Client: The target is the HNH endonuclease from Skunavirus: MFKIYKEKYVVYDNGDVYIIGTKEVRKLKPWVTNSDYKQVNINRKSEYLHRVIIEAFRGKSDMQVDHIDGNKNNNTLKNLQYLTQQENTAKSIGYKVEYDGKVYNSMAALARELGMSAAGVRKQFQRSGFLRGKEIIKK

The starting minibinder is: MKYIYYFKEENGKLKKVDELPNVKVKPGKLREVEIDGEFYLVINLEKKDKKAREIVFDIIKDYIEEQ

A model of the two together, with the target as the first chain:
């Protein structure tokens, strides 16, 4: 499926965008900055590709755009949704974890049990997947 | 020949239709419009060369219903 965006772009639900220029029609090549999000030029302004895709099909919104599978390179429409910042934070940290044979409802719950900051536990998990020599298993 | 094409959008497909008299689209632009709850695509390929016009149809050809 496709939509027309700003009268001269053809936007596909697979994440491809074409510009219908005066002398050429070409597929846009996204680029990535230090944010790891793909960007494209739309009317001489840099826009996030995920924003272009979701706005073309579902309309404009001030909500944050979430990559459902967590892969910032996957800008297919079915992988995109609007979320509040609170919902997006909950998704990031709302999964259960197993540690030392016990299941916790979240990384924050594990941190509270150990008397540690949630940020510190998440940092150790991201760095190595281990805390105090024992594995944290994401459920 | 004008190089302006009108399609009705229906169930993810495009059906070629007659001119939509109250719709204006600048040369080289594409516009989706809603008229009385129906969705249409207007493609104005004026000022495009032959190769560019062919590419536009190559991009959307899988969505065009044949008569």
């Amino acid at each position: 499926m496709f939509k027309i965006y700003k009268e001269k772009y053809v936007v596909y639900d697979n994440g491809d965008v074409y510009i219908i220029g005066t002398k050429e029609v070409r597929k846009l090549k996204p680029w990535v900055t230090n944010s790891d999000y793909k960007q494209v030029n739309i009317n001489r302004k840099s826009e996030y590709l995920h924003r272009v895709i979701i706005e073309a099909f579902r309309g404009k919104s001030d909500m944050q755009v979430d990559h459902i599978d967590g892969n910032k390179n996957n800008n297919t429409l079915k992988n995109l949704q609007y979320l509040t910042q609170q919902e997006n934070t909950a998704k990031s940290i709302g999964y259960k974890v197993e540690y030392d044979g016990k299941v916790y409802n979240s990384m924050a719950a594990l941190a509270r049990e150990l008397g540690m900051s949630a940020a510190g536990v998440r940092k150790q998990f991201q760095r190595s997947g281990f805390l105090r020599g024992k594995e944290i298993i994401k459920k | 020949m004008k190089y302006i094409y009108y399609f009705k959008e229906e169930n993810g497909k495009l059906k070629k239709v007659d001119e939509l008299p109250n719709v204006k689209v600048k040369p080289g632009k594409l516009r989706e419009v809603e008229i009385d709850g129906e969705f249409y695509l207007v493609i104005n390929l004026e000022k495009k060369d032959k190769k560019a016009r062919e590419i536009v149809f190559d991009i959307i050809k899988d969505y065009i219903e044949e008569q």

Consultant: All structures and binding effects described here are computed predictions, not laboratory measurements.

Client: What's the binding outcome of G28->S/E32->L?

Consultant: A predicted reduction. Both positions lie in the binder's third strand. G28 only grazes target I20, but E32 rests against target K3 and I4 and hydrogen-bonds to the I4 backbone. A leucine side chain cannot make that bond, though either substitution could be responsible, and the mutant has no reliable pose. The starting design remains the template.

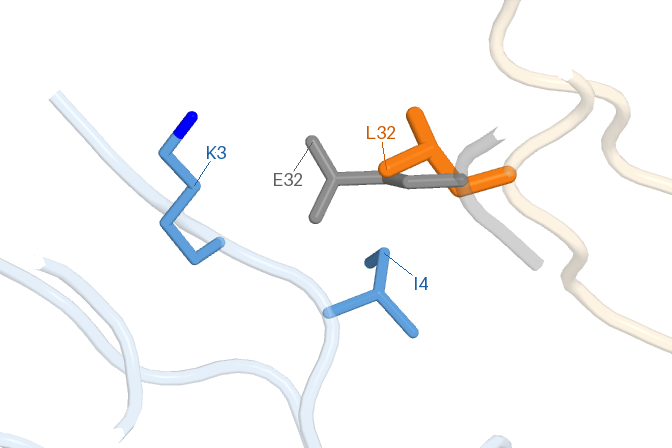
E32->L beside target K3 and I4, with the old side chain in gray, the new one in orange and target residues in blue. Dashes in these pictures mark polar contacts in a single prediction; the discussion ignores those that don't recur across predictions.

Client: Does Y63->I strengthen or weaken the complex with the target?

Consultant: It is predicted to weaken it. In the binder's helix, Y63 lies against target M1, F2 and Y12 and hydrogen-bonds to the M1 backbone. The mutant cannot be placed with confidence, but isoleucine lacks both the broad ring and the hydroxyl that probably suit this patch.

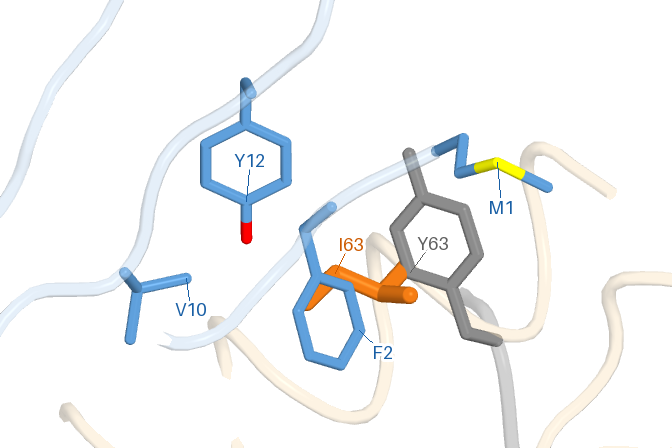
Y63->I laid onto the template's pose, near target M1, F2, V10 and Y12.

Client: Would L41->W make this a better or a worse binder?

Consultant: A worse binder, by prediction. L41, in the binder's fourth strand, meets the hydrophobic target residues F2 and I4. Tryptophan is also hydrophobic but may be too bulky for the space. There is no dependable pose to confirm that.

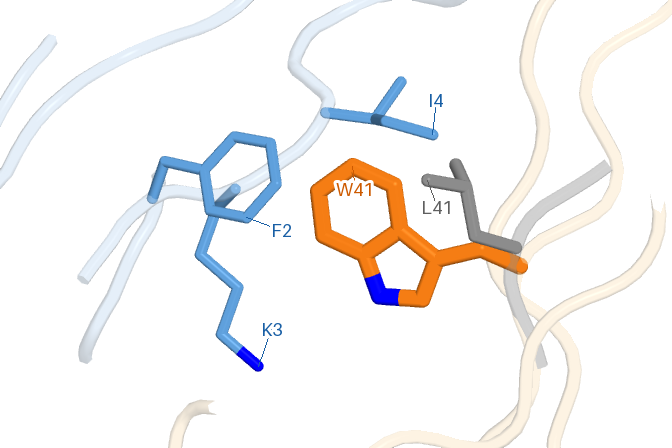
L41->W with target F2, K3 and I4.

Client: Is the K29->D mutant worth synthesizing if my goal is tighter binding?

Consultant: No, it is expected to bind worse. K29, in the binder's third strand, touches target E7 and sits near the like charge of target K8. Reversing the charge could ease repulsion from K8 while creating it with E7. That is only an inference, since the mutant's placement is uncertain.

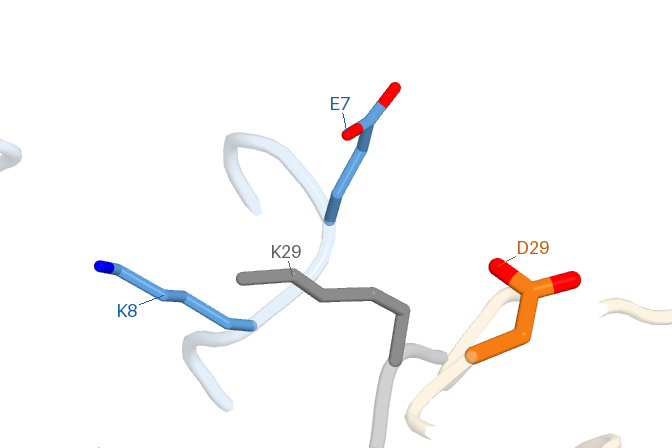
K29->D with target E7 and K8.

Client: Predict the consequence of K48->Y/I59->A for target engagement.

Consultant: Weaker engagement is expected. The binder's loop residue K48 touches target I20 and hydrogen-bonds to the backbone of G21. Its helix residue I59 lies against target Y12 and Y18, with a backbone hydrogen bond to Y12. Alanine would give up hydrophobic surface and tyrosine might crowd the loop, but no trustworthy pose emerges and the effects cannot be separated.

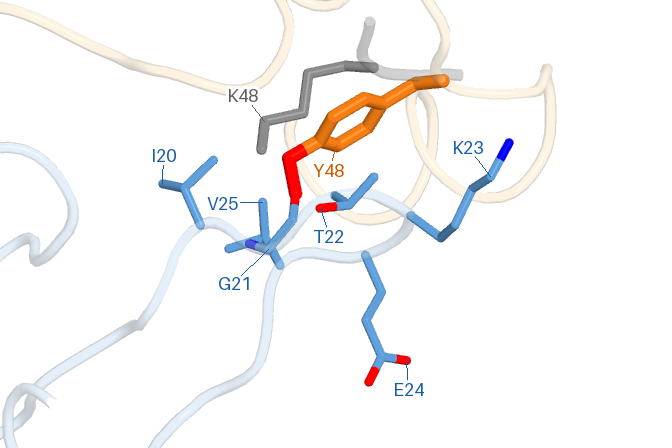
K48->Y beside the target stretch from I20 to V25.

Client: What's the binding outcome of L30->M?

Consultant: No meaningful shift is predicted. L30, in the binder's third strand, nestles against target I4 and I20 and forms a backbone-to-backbone hydrogen bond with E7. Methionine keeps all this and also reaches target K8. Elsewhere, binder D49 gains a backbone bond with target T22 and contact with K23, while binder Y63 loses its packing against target Y12. These changes may offset each other, and the template keeps leucine.

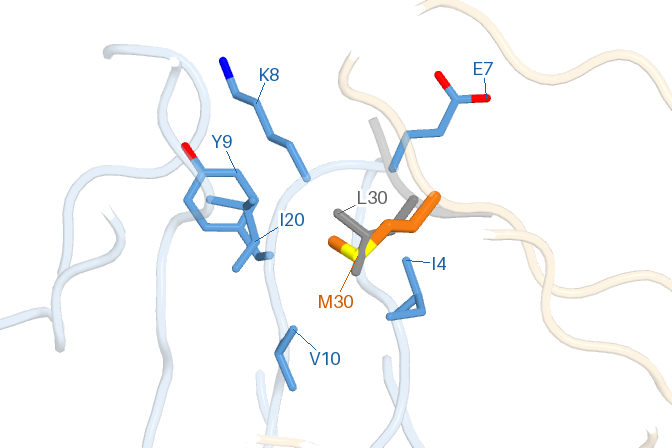
L30->M among target I4, E7, K8 and I20.

Client: Does L30->R strengthen or weaken the complex?

Consultant: It weakens the modelled complex, leaving no convincing pose. Leucine and methionine both offer a nonpolar side chain to target I4 and I20. Arginine would bring a charge there, and shielding a charge from water is usually costly.

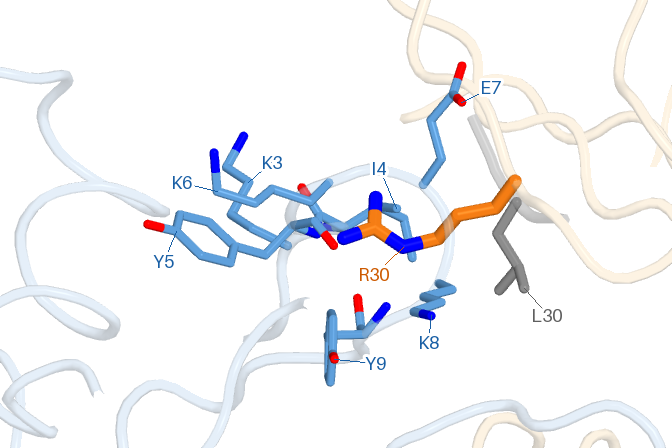
L30->R laid onto the template's pose, along the target stretch from K3 to Y9.

Client: Does K48->M turn this into a better or a worse binder?

Consultant: A far better binder, in the prediction. Methionine gives up lysine's hydrogen bond to target G21, keeps contact with I20 and adds T22. Next door, binder D49 gains a backbone-to-backbone bond with target T22 and rests against K23, although binder I59 stops packing against target Y12. The same D49 contacts appear with L30->M without a net benefit, so removing a positive charge near target K23 may also matter. This mutant becomes the template.

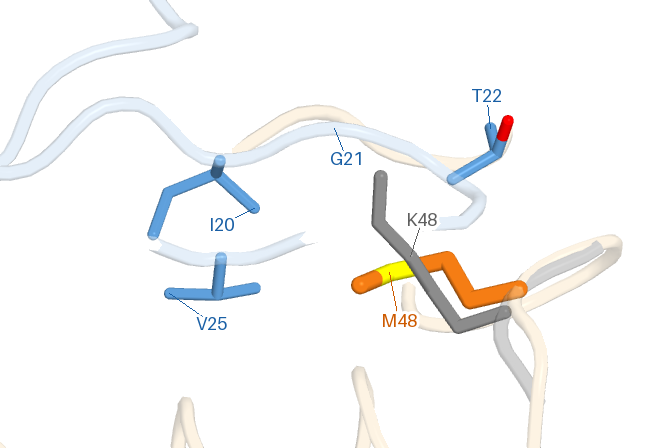
K48->M with target I20, G21, T22 and V25.

Client: Is L30->V/L41->P worth synthesizing for tighter binding?

Consultant: No, its predicted binding is far worse, with no reliable placement on the target. The binder's leucines share target I4, with L30 also covering I20 and L41 covering F2. Valine has a shorter reach, and proline removes a backbone hydrogen-bond donor and tends to disrupt strands. Either or both could undermine this patch.

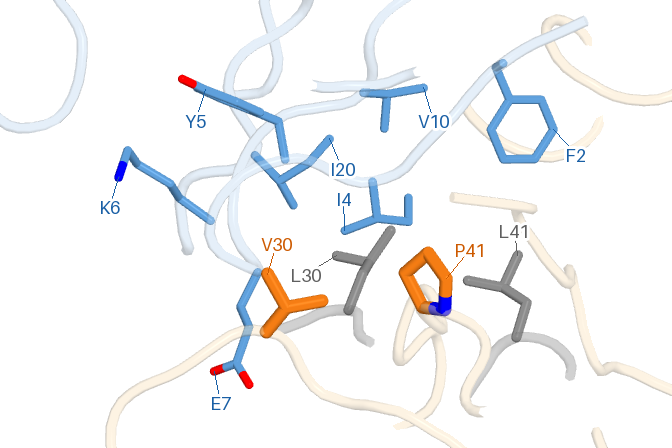
L30->V/L41->P laid onto the template's pose, near target F2, I4, E7 and I20.

Client: Predict what K29->Y does to target engagement.

Consultant: Much weaker engagement is predicted. Tyrosine lies against target E7 and K8 and removes the like-charge pairing with K8, while binder M48 loses contact with target I20. Those changes do not readily explain so large a drop. As with aspartate here, losing a positive charge beside E7 may contribute.

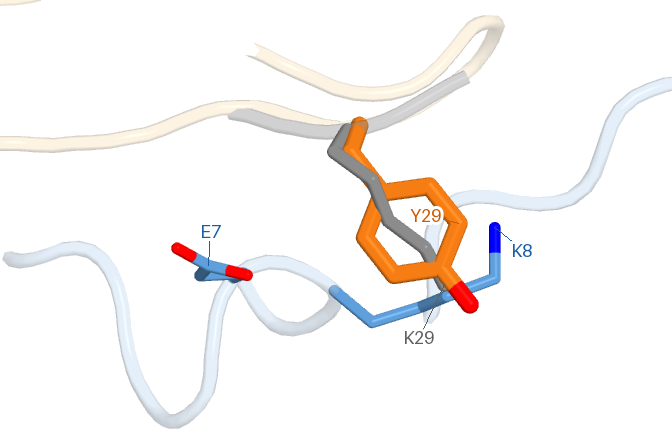
K29->Y with target E7 and K8.

Client: What's the outcome of L30->M now that the template carries M48?

Consultant: A reduction in predicted binding. Methionine preserves the contacts with target I4 and I20 and the backbone bond with E7, while binder I59 trades packing against target V10 for Y12. The cause is unclear, but the template already has the D49 contacts that accompanied this substitution before, so it may have less to offer. Leucine stays.

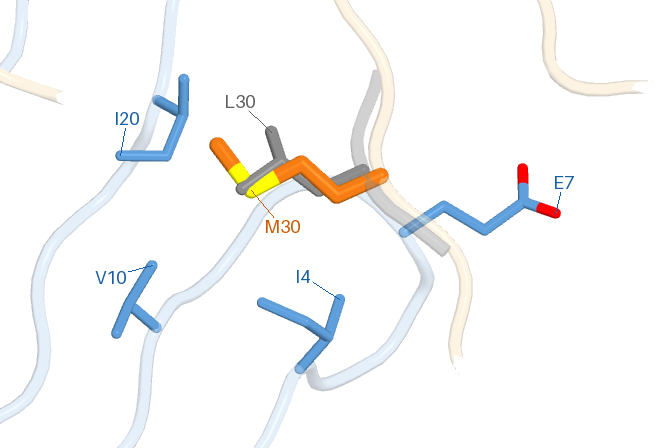
L30->M with target I4, E7, V10 and I20.

Client: Does V56->L strengthen or weaken the complex?

Consultant: It is predicted to strengthen it. This binder helix position touches target I20 with either side chain. Elsewhere, binder A52 gains contact with target E24, and binder M48 comes away from target I20. The longer leucine may fill the space beside I20 better, and it generally suits a helix better than valine. L56 joins M48 in the template.

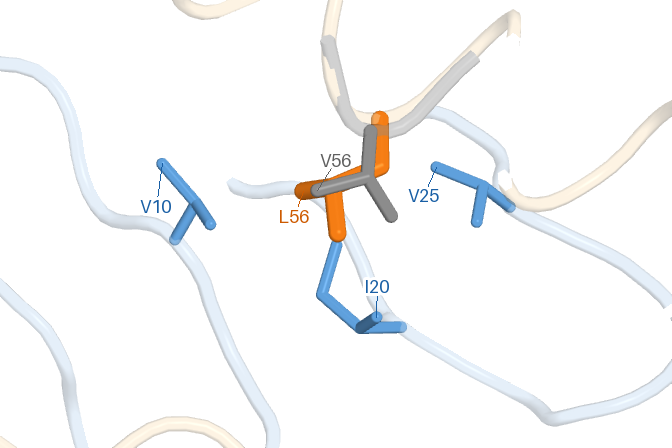
V56->L with target V10, I20 and V25.

Client: Would A52->S give a better or a worse binder?

Consultant: A worse one, as modelled. In the binder's helix, alanine rests against target E24, whereas serine hydrogen-bonds to that residue's backbone. The new bond may not repay the cost of pulling a hydroxyl out of water, and serine is less favorable in helices.

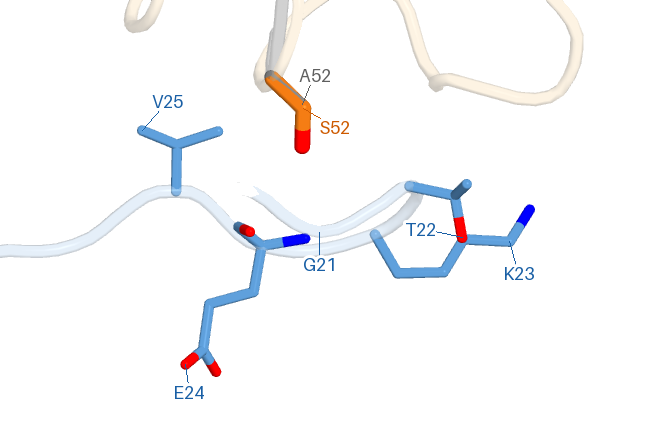
A52->S beside the target stretch from G21 to V25.

Client: Is E32->Q/I60->V worth making if I want tighter binding?

Consultant: No, it is predicted to bind worse. Glutamine keeps the contacts with target K3 and I4, including the bond to the I4 backbone. In the binder's helix, valine still touches target F2, as isoleucine does. The contacts therefore leave the drop unexplained. Losing the negative charge near K3 and covering F2 less fully are both plausible causes.

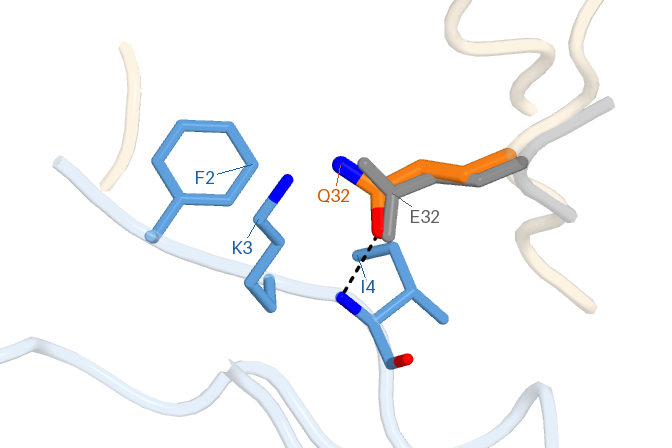
E32->Q with target F2, K3 and I4.

Client: Predict the consequence of E32->S/L41->R for engagement.

Consultant: Engagement is expected to weaken. Serine loses target K3 and the bond to the I4 backbone, and only brushes I4. Arginine keeps contact with I4 and bonds to the backbone of target F2, but gives up leucine's packing against F2 and puts a positive charge near K3. A new contact between binder E9 and target M1 apparently does not compensate. Either substitution could account for the loss.

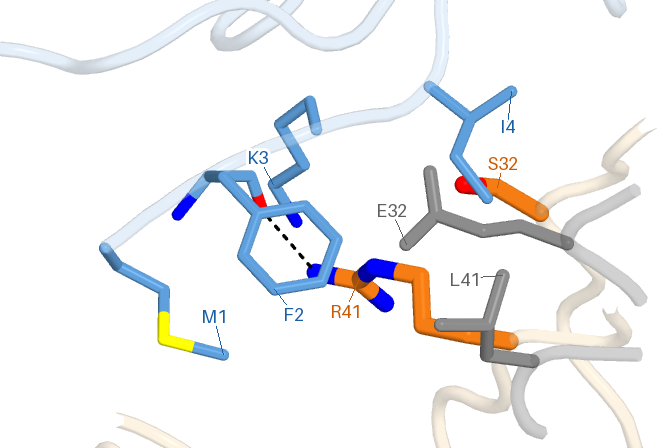
E32->S/L41->R with target M1, F2, K3 and I4.

Client: What's the binding outcome of M48->Q/I55->G?

Consultant: A predicted improvement. Glutamine keeps contact with target T22 and restores the bond to the G21 backbone that lysine made, now without the charge. In the binder's helix, glycine gives up most of isoleucine's contact with target V25. Binder A52 also reaches target K23, and binder K29 no longer sits close to target K8. A neutral hydrogen-bond donor plausibly suits the target loop, but neither substitution is assessed alone. Both enter the template.

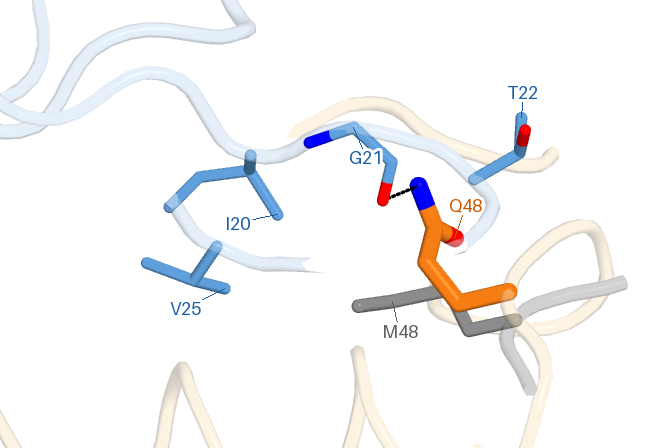
M48->Q with target I20, G21, T22 and V25.

Client: Does K29->I/Q48->F strengthen or weaken the complex?

Consultant: It weakens it in the prediction. Isoleucine still touches target E7 but offers no opposite charge. Phenylalanine spreads across target I20, G21 and T22 without glutamine's hydrogen bond, and binder E32 loses its bond to the target I4 backbone. Polar interactions may be worth more here than added nonpolar contact, though each substitution's share is unknown.

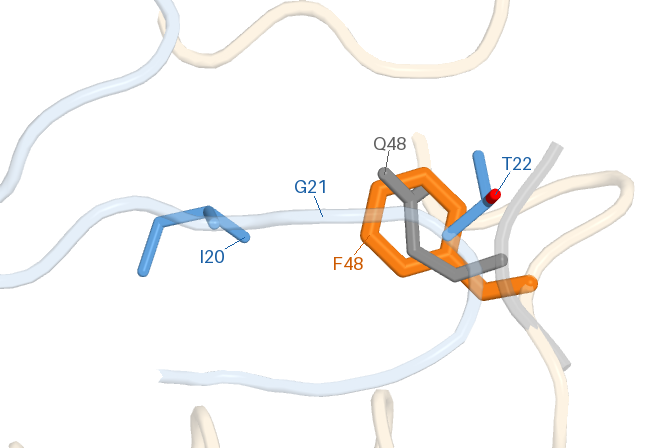
Q48->F with target I20, G21 and T22.

Client: Which design comes out best overall?

Consultant: The one carrying K48->Q/I55->G/V56->L relative to the start. It is predicted to bind far better than the starting design, and its interface is modelled with confidence.

Its sequence is: MKYIYYFKEENGKLKKVDELPNVKVKPGKLREVEIDGEFYLVINLEKQDKKAREGLFDIIKDYIEEQ

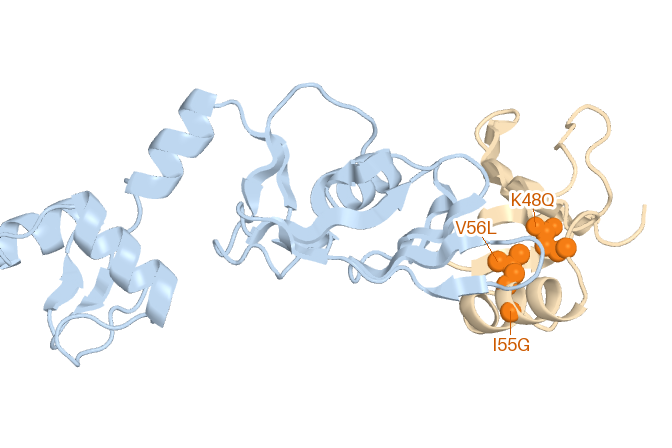
The whole final complex, with the target in pale blue, the binder in pale orange and the side chains that differ from the start as orange spheres.

Client: What does this target want from a binder?

Consultant: The predictions favor well-fitted hydrophobic cover for target F2, I4 and I20. Binder L14, L41, I60 and Y63 surround F2, binder L30 and L41 meet I4, and binder L30 and L56 meet I20. Leucine is the preferred choice among those tried at 30, 41 and 56, and tyrosine beats isoleucine at 63. Binder I59 extends the surface to target V10 and Y18.

Around that patch, they favor hydrogen bonds to the target's backbone: from binder L30 to E7, E32 to I4, Q48 to G21, D49 to T22 and Y63 to M1. The binder does best with a flexible, uncharged side chain at 48, lysine at 29, glutamate at 32 and alanine at 52. A large side chain at 55 appears dispensable, at least alongside Q48.

They disfavor arginine at binder position 30, tryptophan at 41, aspartate or tyrosine at 29, and serine at 52. Aromatics at 48, proline or arginine at 41, replacements for E32 and smaller residues at 30, 59 or 60 also look unpromising, though that evidence comes only from paired substitutions.